# Reshaping a nanobody interface on a MarR family regulator

The nanobody covered a patch of helices, strands and loops on a MarR family transcriptional regulator from Pseudomonadota. This surface mixed positively charged arginines with polar and nonpolar side chains, including a loop bearing a proline and an isoleucine. Nothing was measured in a lab: the structures were predictions, and every effect was judged from the modelled interface.

Target sequence: MLPGSLQETTMLKSCASPYSHANCPSRFLLEQIADKWSVLVLGALCEKPLRFNEIKRSLEGITQKALTQCLRKLERNGIVERRVLAFSPIAVEYHITPLGHTLKEPFQALYRWTVEYLPQVAQAREVFDQRQEEQARTMSDASA

Starting nanobody: EVQLVESGGGLVQAGGSLRLSCVASGIFDDDQLLAWYRQPPGNERDWVATIEGSSTKYADSVKGRFTVSRDNAKNTLYLQMNSLEPEDTATYYCWDVLKEIWGQGTLVTVSS

The two are predicted to dock like this:
Amino acid sequence: MLPGSLQETTMLKSCASPYSHANCPSRFLLEQIADKWSVLVLGALCEKPLRFNEIKRSLEGITQKALTQCLRKLERNGIVERRVLAFSPIAVEYHITPLGHTLKEPFQALYRWTVEYLPQVAQAREVFDQRQEEQARTMSDASA
Amino acid sequence: EVQLVESGGGLVQAGGSLRLSCVASGIFDDDQLLAWYRQPPGNERDWVATIEGSSTKYADSVKGRFTVSRDNAKNTLYLQMNSLEPEDTATYYCWDVLKEIWGQGTLVTVSS
């Protein structure tokens, strides 16, 4: 939690190691935003604000609990905001904030990579699986 | 996933108290946004109270007299109504803001 006092000197210190230091502020932020649901939720909100059920409907397989937790996390990090609509009955909409919009290009670049390189990844997976099957067969023969 | 069933309504004399319950068939989360509404005879549904976590808000007409609370272990939303007035006569509904579903309502009648 980041109550009003903000991240003190410990959270604001630059990372001494660029690779995997768990206390690095940039690693913390990456852990908050780089998951399947965060990427998909932002994708769903890309064109216009949506209500909770509209988001849930667009994300096959997400549970209400998972979506609630994801939206809370994105809101806490300033990426999404929840706006209460003032009418009968009360409803809410979720909006990407100006900060959240800065994630659009990085996430789109990642998506484009998956589309472009899926065949190469599939081939690598096939080669790996064949090698594992061959190694299992060799190990069984050697043990026998 | 969530279905809402209100209970606890009935006839009460002015100045009396009544506690309404709204039982959900699904799971209540601490962050779930829930509300009470009421519909006086022949009128539109009016907002009464909202709860999200420990944060509560009330319509001016009920402040100080009504208290909304919840018991997550029982999947139940409560509305404690004190110092009831004839103008509080209405069918009371619970509303799940995120799922956008209504309960079936429970009638409260406050006699003079």

Numbering runs sequentially along each chain and follows no antibody scheme. At the start, binder Y37, W95, V97 and W102 gripped the target stretch from P89 to A91. Binder D31, E52 and E100 formed salt bridges with target R72, R82 and R51, respectively. Each variant was built on, and compared with, the best design so far, called the working design. All replacements were in the binder.

## D31->Y and L98->Q

The calculation favored D31->Y in CDR1 together with L98->Q in CDR3. Tyrosine gave up the aspartate's salt bridge to target R72 but still lay against that arginine, and its backbone hydrogen-bonded to target R82. Binder D29 took over the salt bridge.

L98 had rested on target F52, whereas glutamine reached target R82 and V92 and hydrogen-bonded to R82 and Y94. Binder K99 now covered F52. The vacated contacts thus passed to neighbors while new ones formed, which may explain the gain. Both replacements entered the working design.

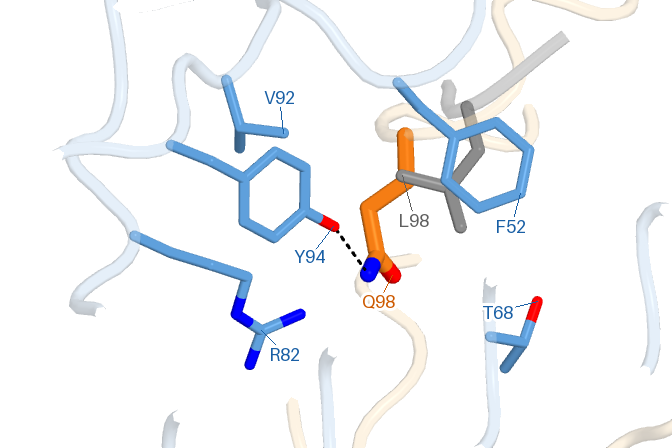
L98->Q with target F52, T68, R82, V92 and Y94, showing the old side chain in gray, the new one in orange and target residues in blue. The close-ups each come from a single predicted structure, whose polar contacts are dashed; the text follows the consensus of the predictions, so the two can differ.

## I27->F, Y31->T and I101->L

Combining I27->F, Y31->T and I101->L gave a predicted loss. F27 found target K65, where isoleucine had made no lasting contact, while L101 lost a faint touch on target Q64. T31 stayed against target R72 but lacked the backbone bond to R82, and binder Q98 let go of target R82 and Y94. The new contact in CDR1 apparently did not make up for this thinner network.

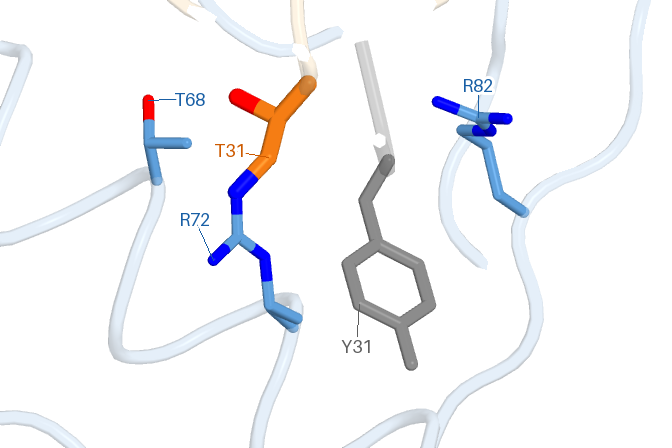
Y31->T beside target T68, R72 and R82.

## Y31->F, V97->L and E100->P

The variant with Y31->F, V97->L and E100->P was strongly disfavored. It had no reliable pose, so only the old contacts offered clues. Phenylalanine removed the hydroxyl of Y31, leucine enlarged the side chain against target I90 and A91, and proline eliminated the charge paired with target R51 while constraining the CDR3 backbone. Any of these could have contributed.

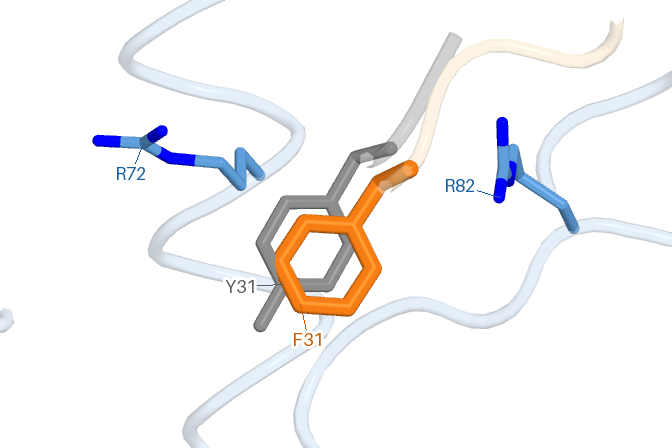
Y31->F near target R72 and R82, with the variant laid onto the earlier design's pose.

## Y31->H, L33->E and Q98->G

A large predicted loss followed Y31->H, L33->E and Q98->G, and the binder could not be placed with confidence. Glycine removed the side chain that had bonded to target R82 and Y94. Glutamate put a charge where L33 had grazed target R82, V84 and V92, a partly nonpolar spot, and histidine offered target R72 a smaller ring. Their separate effects remained unknown.

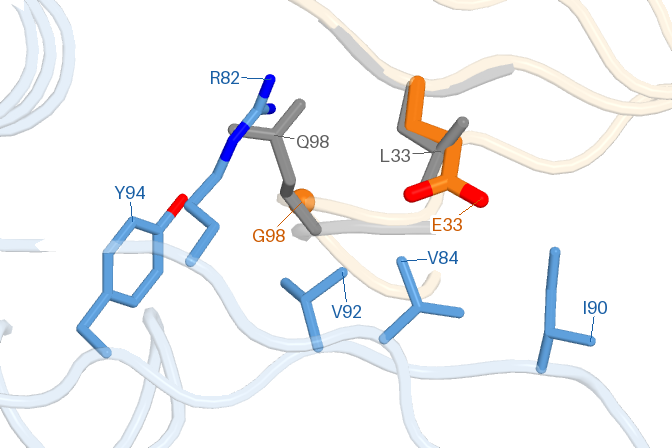
Q98->G and L33->E among target R82, V84, I90, V92 and Y94, with the variant overlaid on the earlier design's pose.

## V97->T

On its own, V97->T in CDR3 was disfavored by the calculation. Threonine has nearly the shape of valine but carries a hydroxyl in place of one methyl group. It kept contact with target I90 and lost A91, while neighboring binder Q98 shifted from target R82 toward F52. Since size hardly changed, the result suggested that this site preferred a fully nonpolar side chain.

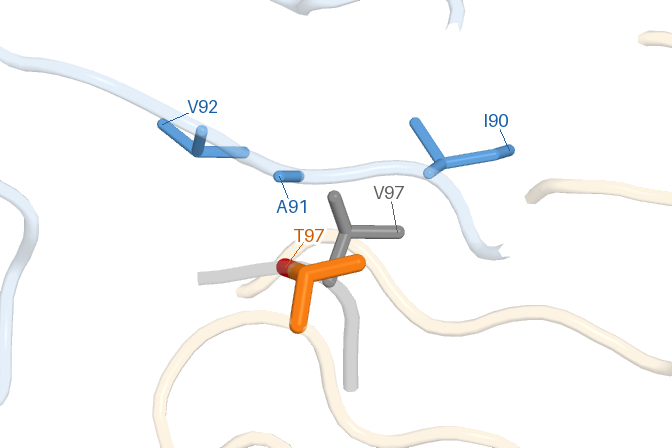
V97->T next to target I90, A91 and V92.

## I27->W and K99->R

Pairing I27->W with K99->R left the prediction essentially unchanged. Tryptophan reached target K65. Arginine preserved the backbone bond to target N53 but lost the lysine's packing against F52 and Q64. Binder Q98 meanwhile exchanged target R82 for F52 and T68. Gains and losses may have cancelled, and neither replacement was kept.

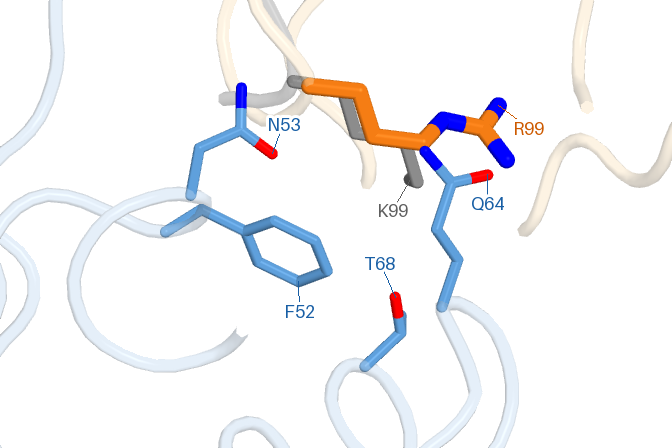
K99->R with target F52, N53, Q64 and T68.

## V97->W, Q98->W and K99->T

The calculation weighed heavily against V97->W, Q98->W and K99->T, which yielded no dependable pose. The original residues had run along the target from I90 and A91, past R82 and Y94, to F52 and Q64. Adjacent tryptophans could have crowded this stretch, and threonine may have been too short to stand in for lysine.

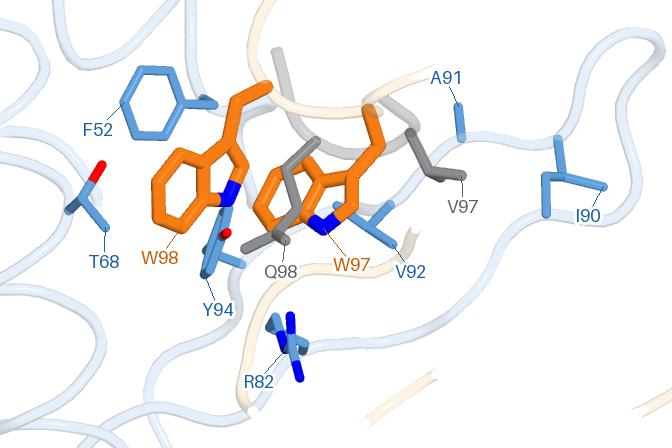
Q98->W and V97->W superimposed on the earlier design's pose, with target F52, T68, R82, I90, A91, V92 and Y94.

## V97->Y

V97->Y alone produced a large predicted loss. With no trustworthy pose, the new contacts could not be read, but this time the cause lay at a single position. A long aromatic side chain probably could not reproduce valine's close fit against target I90 and A91. Together with the threonine result, this pointed to a site that wanted both compactness and nonpolar character.

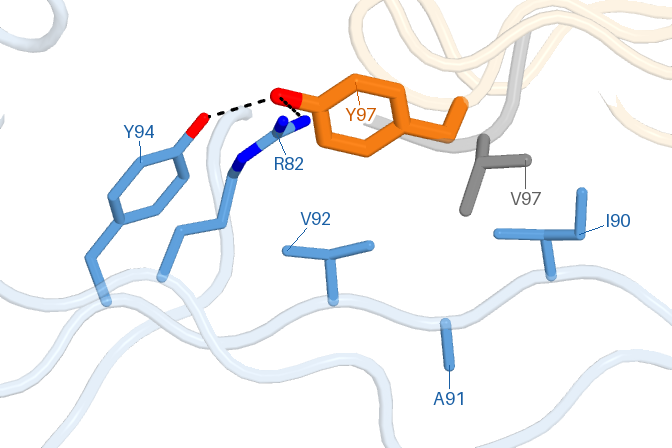
V97->Y with target R82, I90, A91, V92 and Y94.

## Y31->D, S54->D and Q98->E

Introducing Y31->D, S54->D and Q98->E was disfavored. D31 regained its salt bridge to target R72, and E98 formed one with R82 while keeping the bond to Y94. Position 54 in CDR2 stayed clear of the target. However, the backbone bond from position 31 to target R82 disappeared, as did packing by position 98 and a backbone bond from binder V2 to target Q64. Matching the arginines' charge was apparently not enough.

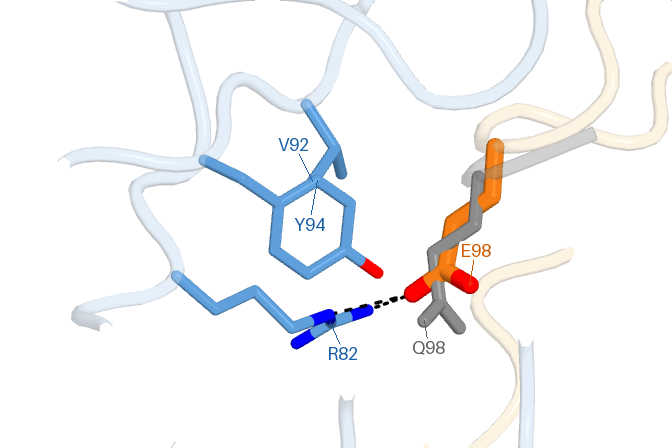
Q98->E facing target R82, V92 and Y94.

## L33->I, K99->L and I101->V

L33->I, K99->L and I101->V together brought a predicted gain. Isoleucine settled against target R82, which leucine had only brushed. L99 kept the lysine's contacts with target F52, N53 and Q64, suggesting that the positive charge was dispensable. V101 had no persistent partner.

Binder Y31 also reached target L71, and Q98 traded its bond to target R82 for one to T68, although the D29 salt bridge and V2 backbone bond dropped out. Better nonpolar packing was a plausible cause, but no replacement could be credited alone. All three were carried forward.

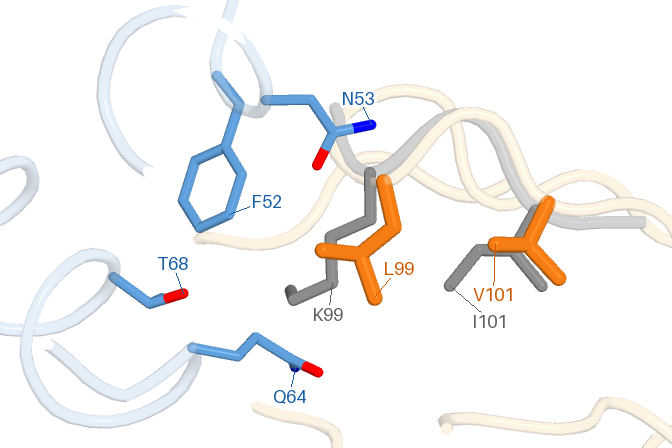
K99->L and I101->V alongside target F52, N53, Q64 and T68.

## T50->S

T50->S in CDR2 made no appreciable difference to the calculation. Both side chains merely skimmed target I90, so the missing methyl group probably mattered little. Binder D29 recovered its salt bridge with target R72 without a clear benefit, and the working design retained threonine.

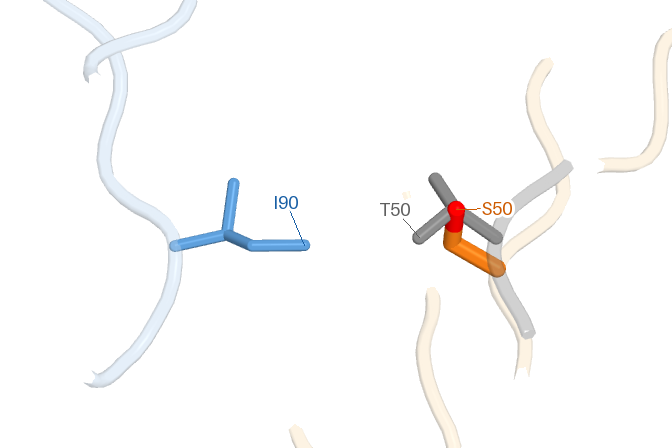
T50->S near target I90.

## I27->V, Y31->R and L99->I

The outcome of I27->V, Y31->R and L99->I was a predicted loss. I99 preserved the leucine's contacts, and V27 lost only a glancing touch on target K65. The largest contact change was at position 31, where tyrosine had spanned target T68, L71, R72, E75 and R82 and hydrogen-bonded to E75. Arginine kept the R72 packing and the backbone bond to R82, but set its positive charge beside that of R72. Repulsion and reduced coverage were the likeliest explanation.

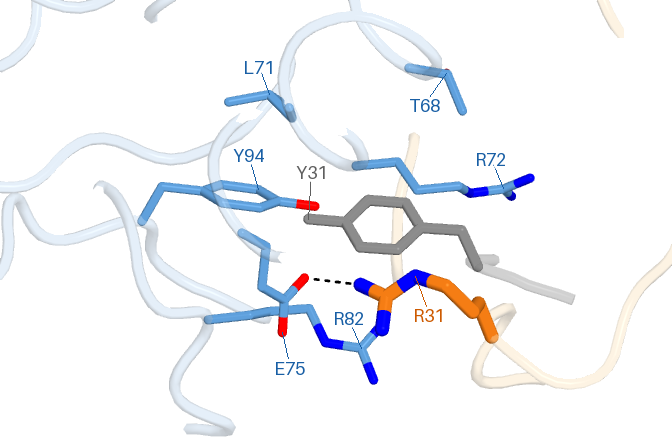
Y31->R amid target T68, L71, R72, E75, R82 and Y94.

## L99->F

L99->F, made by itself, was favored by the calculation. Like leucine, phenylalanine lay against target F52 and Q64 and bonded to N53 through its backbone. With the partners unchanged, its broader ring may simply have covered them better. Binder E1 and V2 also gained hydrogen bonds to target Q64, and I27 reached T68, while Y31 lost packing on L71 and E75. F99 joined the working design.

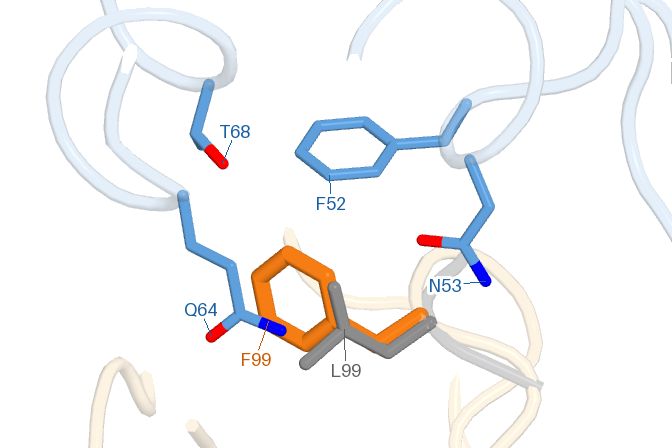
L99->F against target F52, N53, Q64 and T68.

## Q98->E

Tested alone, Q98->E was about neutral in the calculation. Glutamate kept the contacts with target F52 and Y94, added packing on V92, and swapped the hydrogen bond to T68 for a salt bridge with R82. The cost of partly burying a charge may have offset that pairing. This hinted that the earlier loss with three acidic replacements came from positions 31 or 54, although the background had since changed. Glutamine stayed.

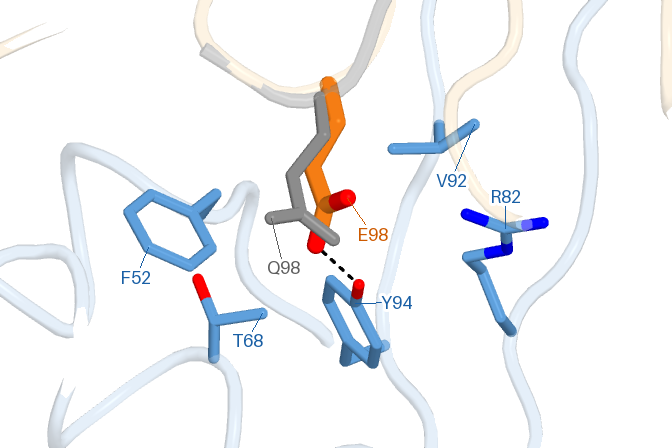
Q98->E with target F52, T68, R82, V92 and Y94.

## Y31->I, V97->Y and Q98->R

The set Y31->I, V97->Y and Q98->R was strongly disfavored. Y97 hydrogen-bonded to target R82 and Y94 and packed on I90, V92 and Y94, but left A91. R98 lost the bond to target Y94, and I31 gave up T68 and E75. Binder E1 and V2 also released target Q64. The tyrosine's new contacts may have come at the expense of the surrounding fit, in keeping with its poor showing alone.

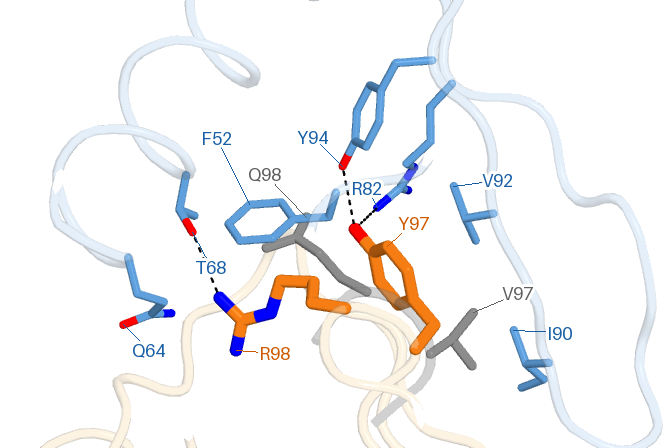
Q98->R and V97->Y with target F52, Q64, T68, R82, I90, V92 and Y94.

## The resulting design

The best design overall was the one completed by L99->F. It differed from the start by D31->Y, L33->I, L98->Q, K99->F and I101->V, and was a large predicted gain with a confidently modelled interface.

Final nanobody: EVQLVESGGGLVQAGGSLRLSCVASGIFDDYQILAWYRQPPGNERDWVATIEGSSTKYADSVKGRFTVSRDNAKNTLYLQMNSLEPEDTATYYCWDVQFEVWGQGTLVTVSS

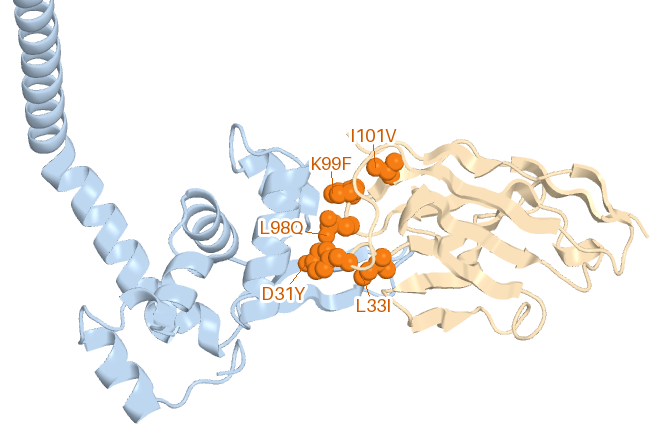
The whole final complex, with the target in pale blue, the binder in pale orange and side chains that differ from the start as orange spheres.

## What this target wanted from a binder

The predictions favored a compact, nonpolar valine at binder position 97, against target I90 and A91. Binder Y37, W47, W95 and W102 completed the grip on the P89 and I90 loop, though they were never varied. Position 99 did best with phenylalanine over target F52 and Q64, and position 98 accepted glutamine or glutamate, each able to hydrogen-bond to target Y94.

In CDR1, the favored designs carried tyrosine at position 31, lying along target R72 and finally bonding to E75, with I33 against R82. That preference rested only on combined replacements. Acidic binder residues D29, E52 and E100 paired with target R72, R82 and R51, but additional salt bridges brought no clear predicted benefit.

The calculations argued most directly against a polar or bulky residue at position 97. More tentatively, they discouraged a positive charge at position 31 beside target R72, and replacements at position 98 that gave up the bond to target Y94.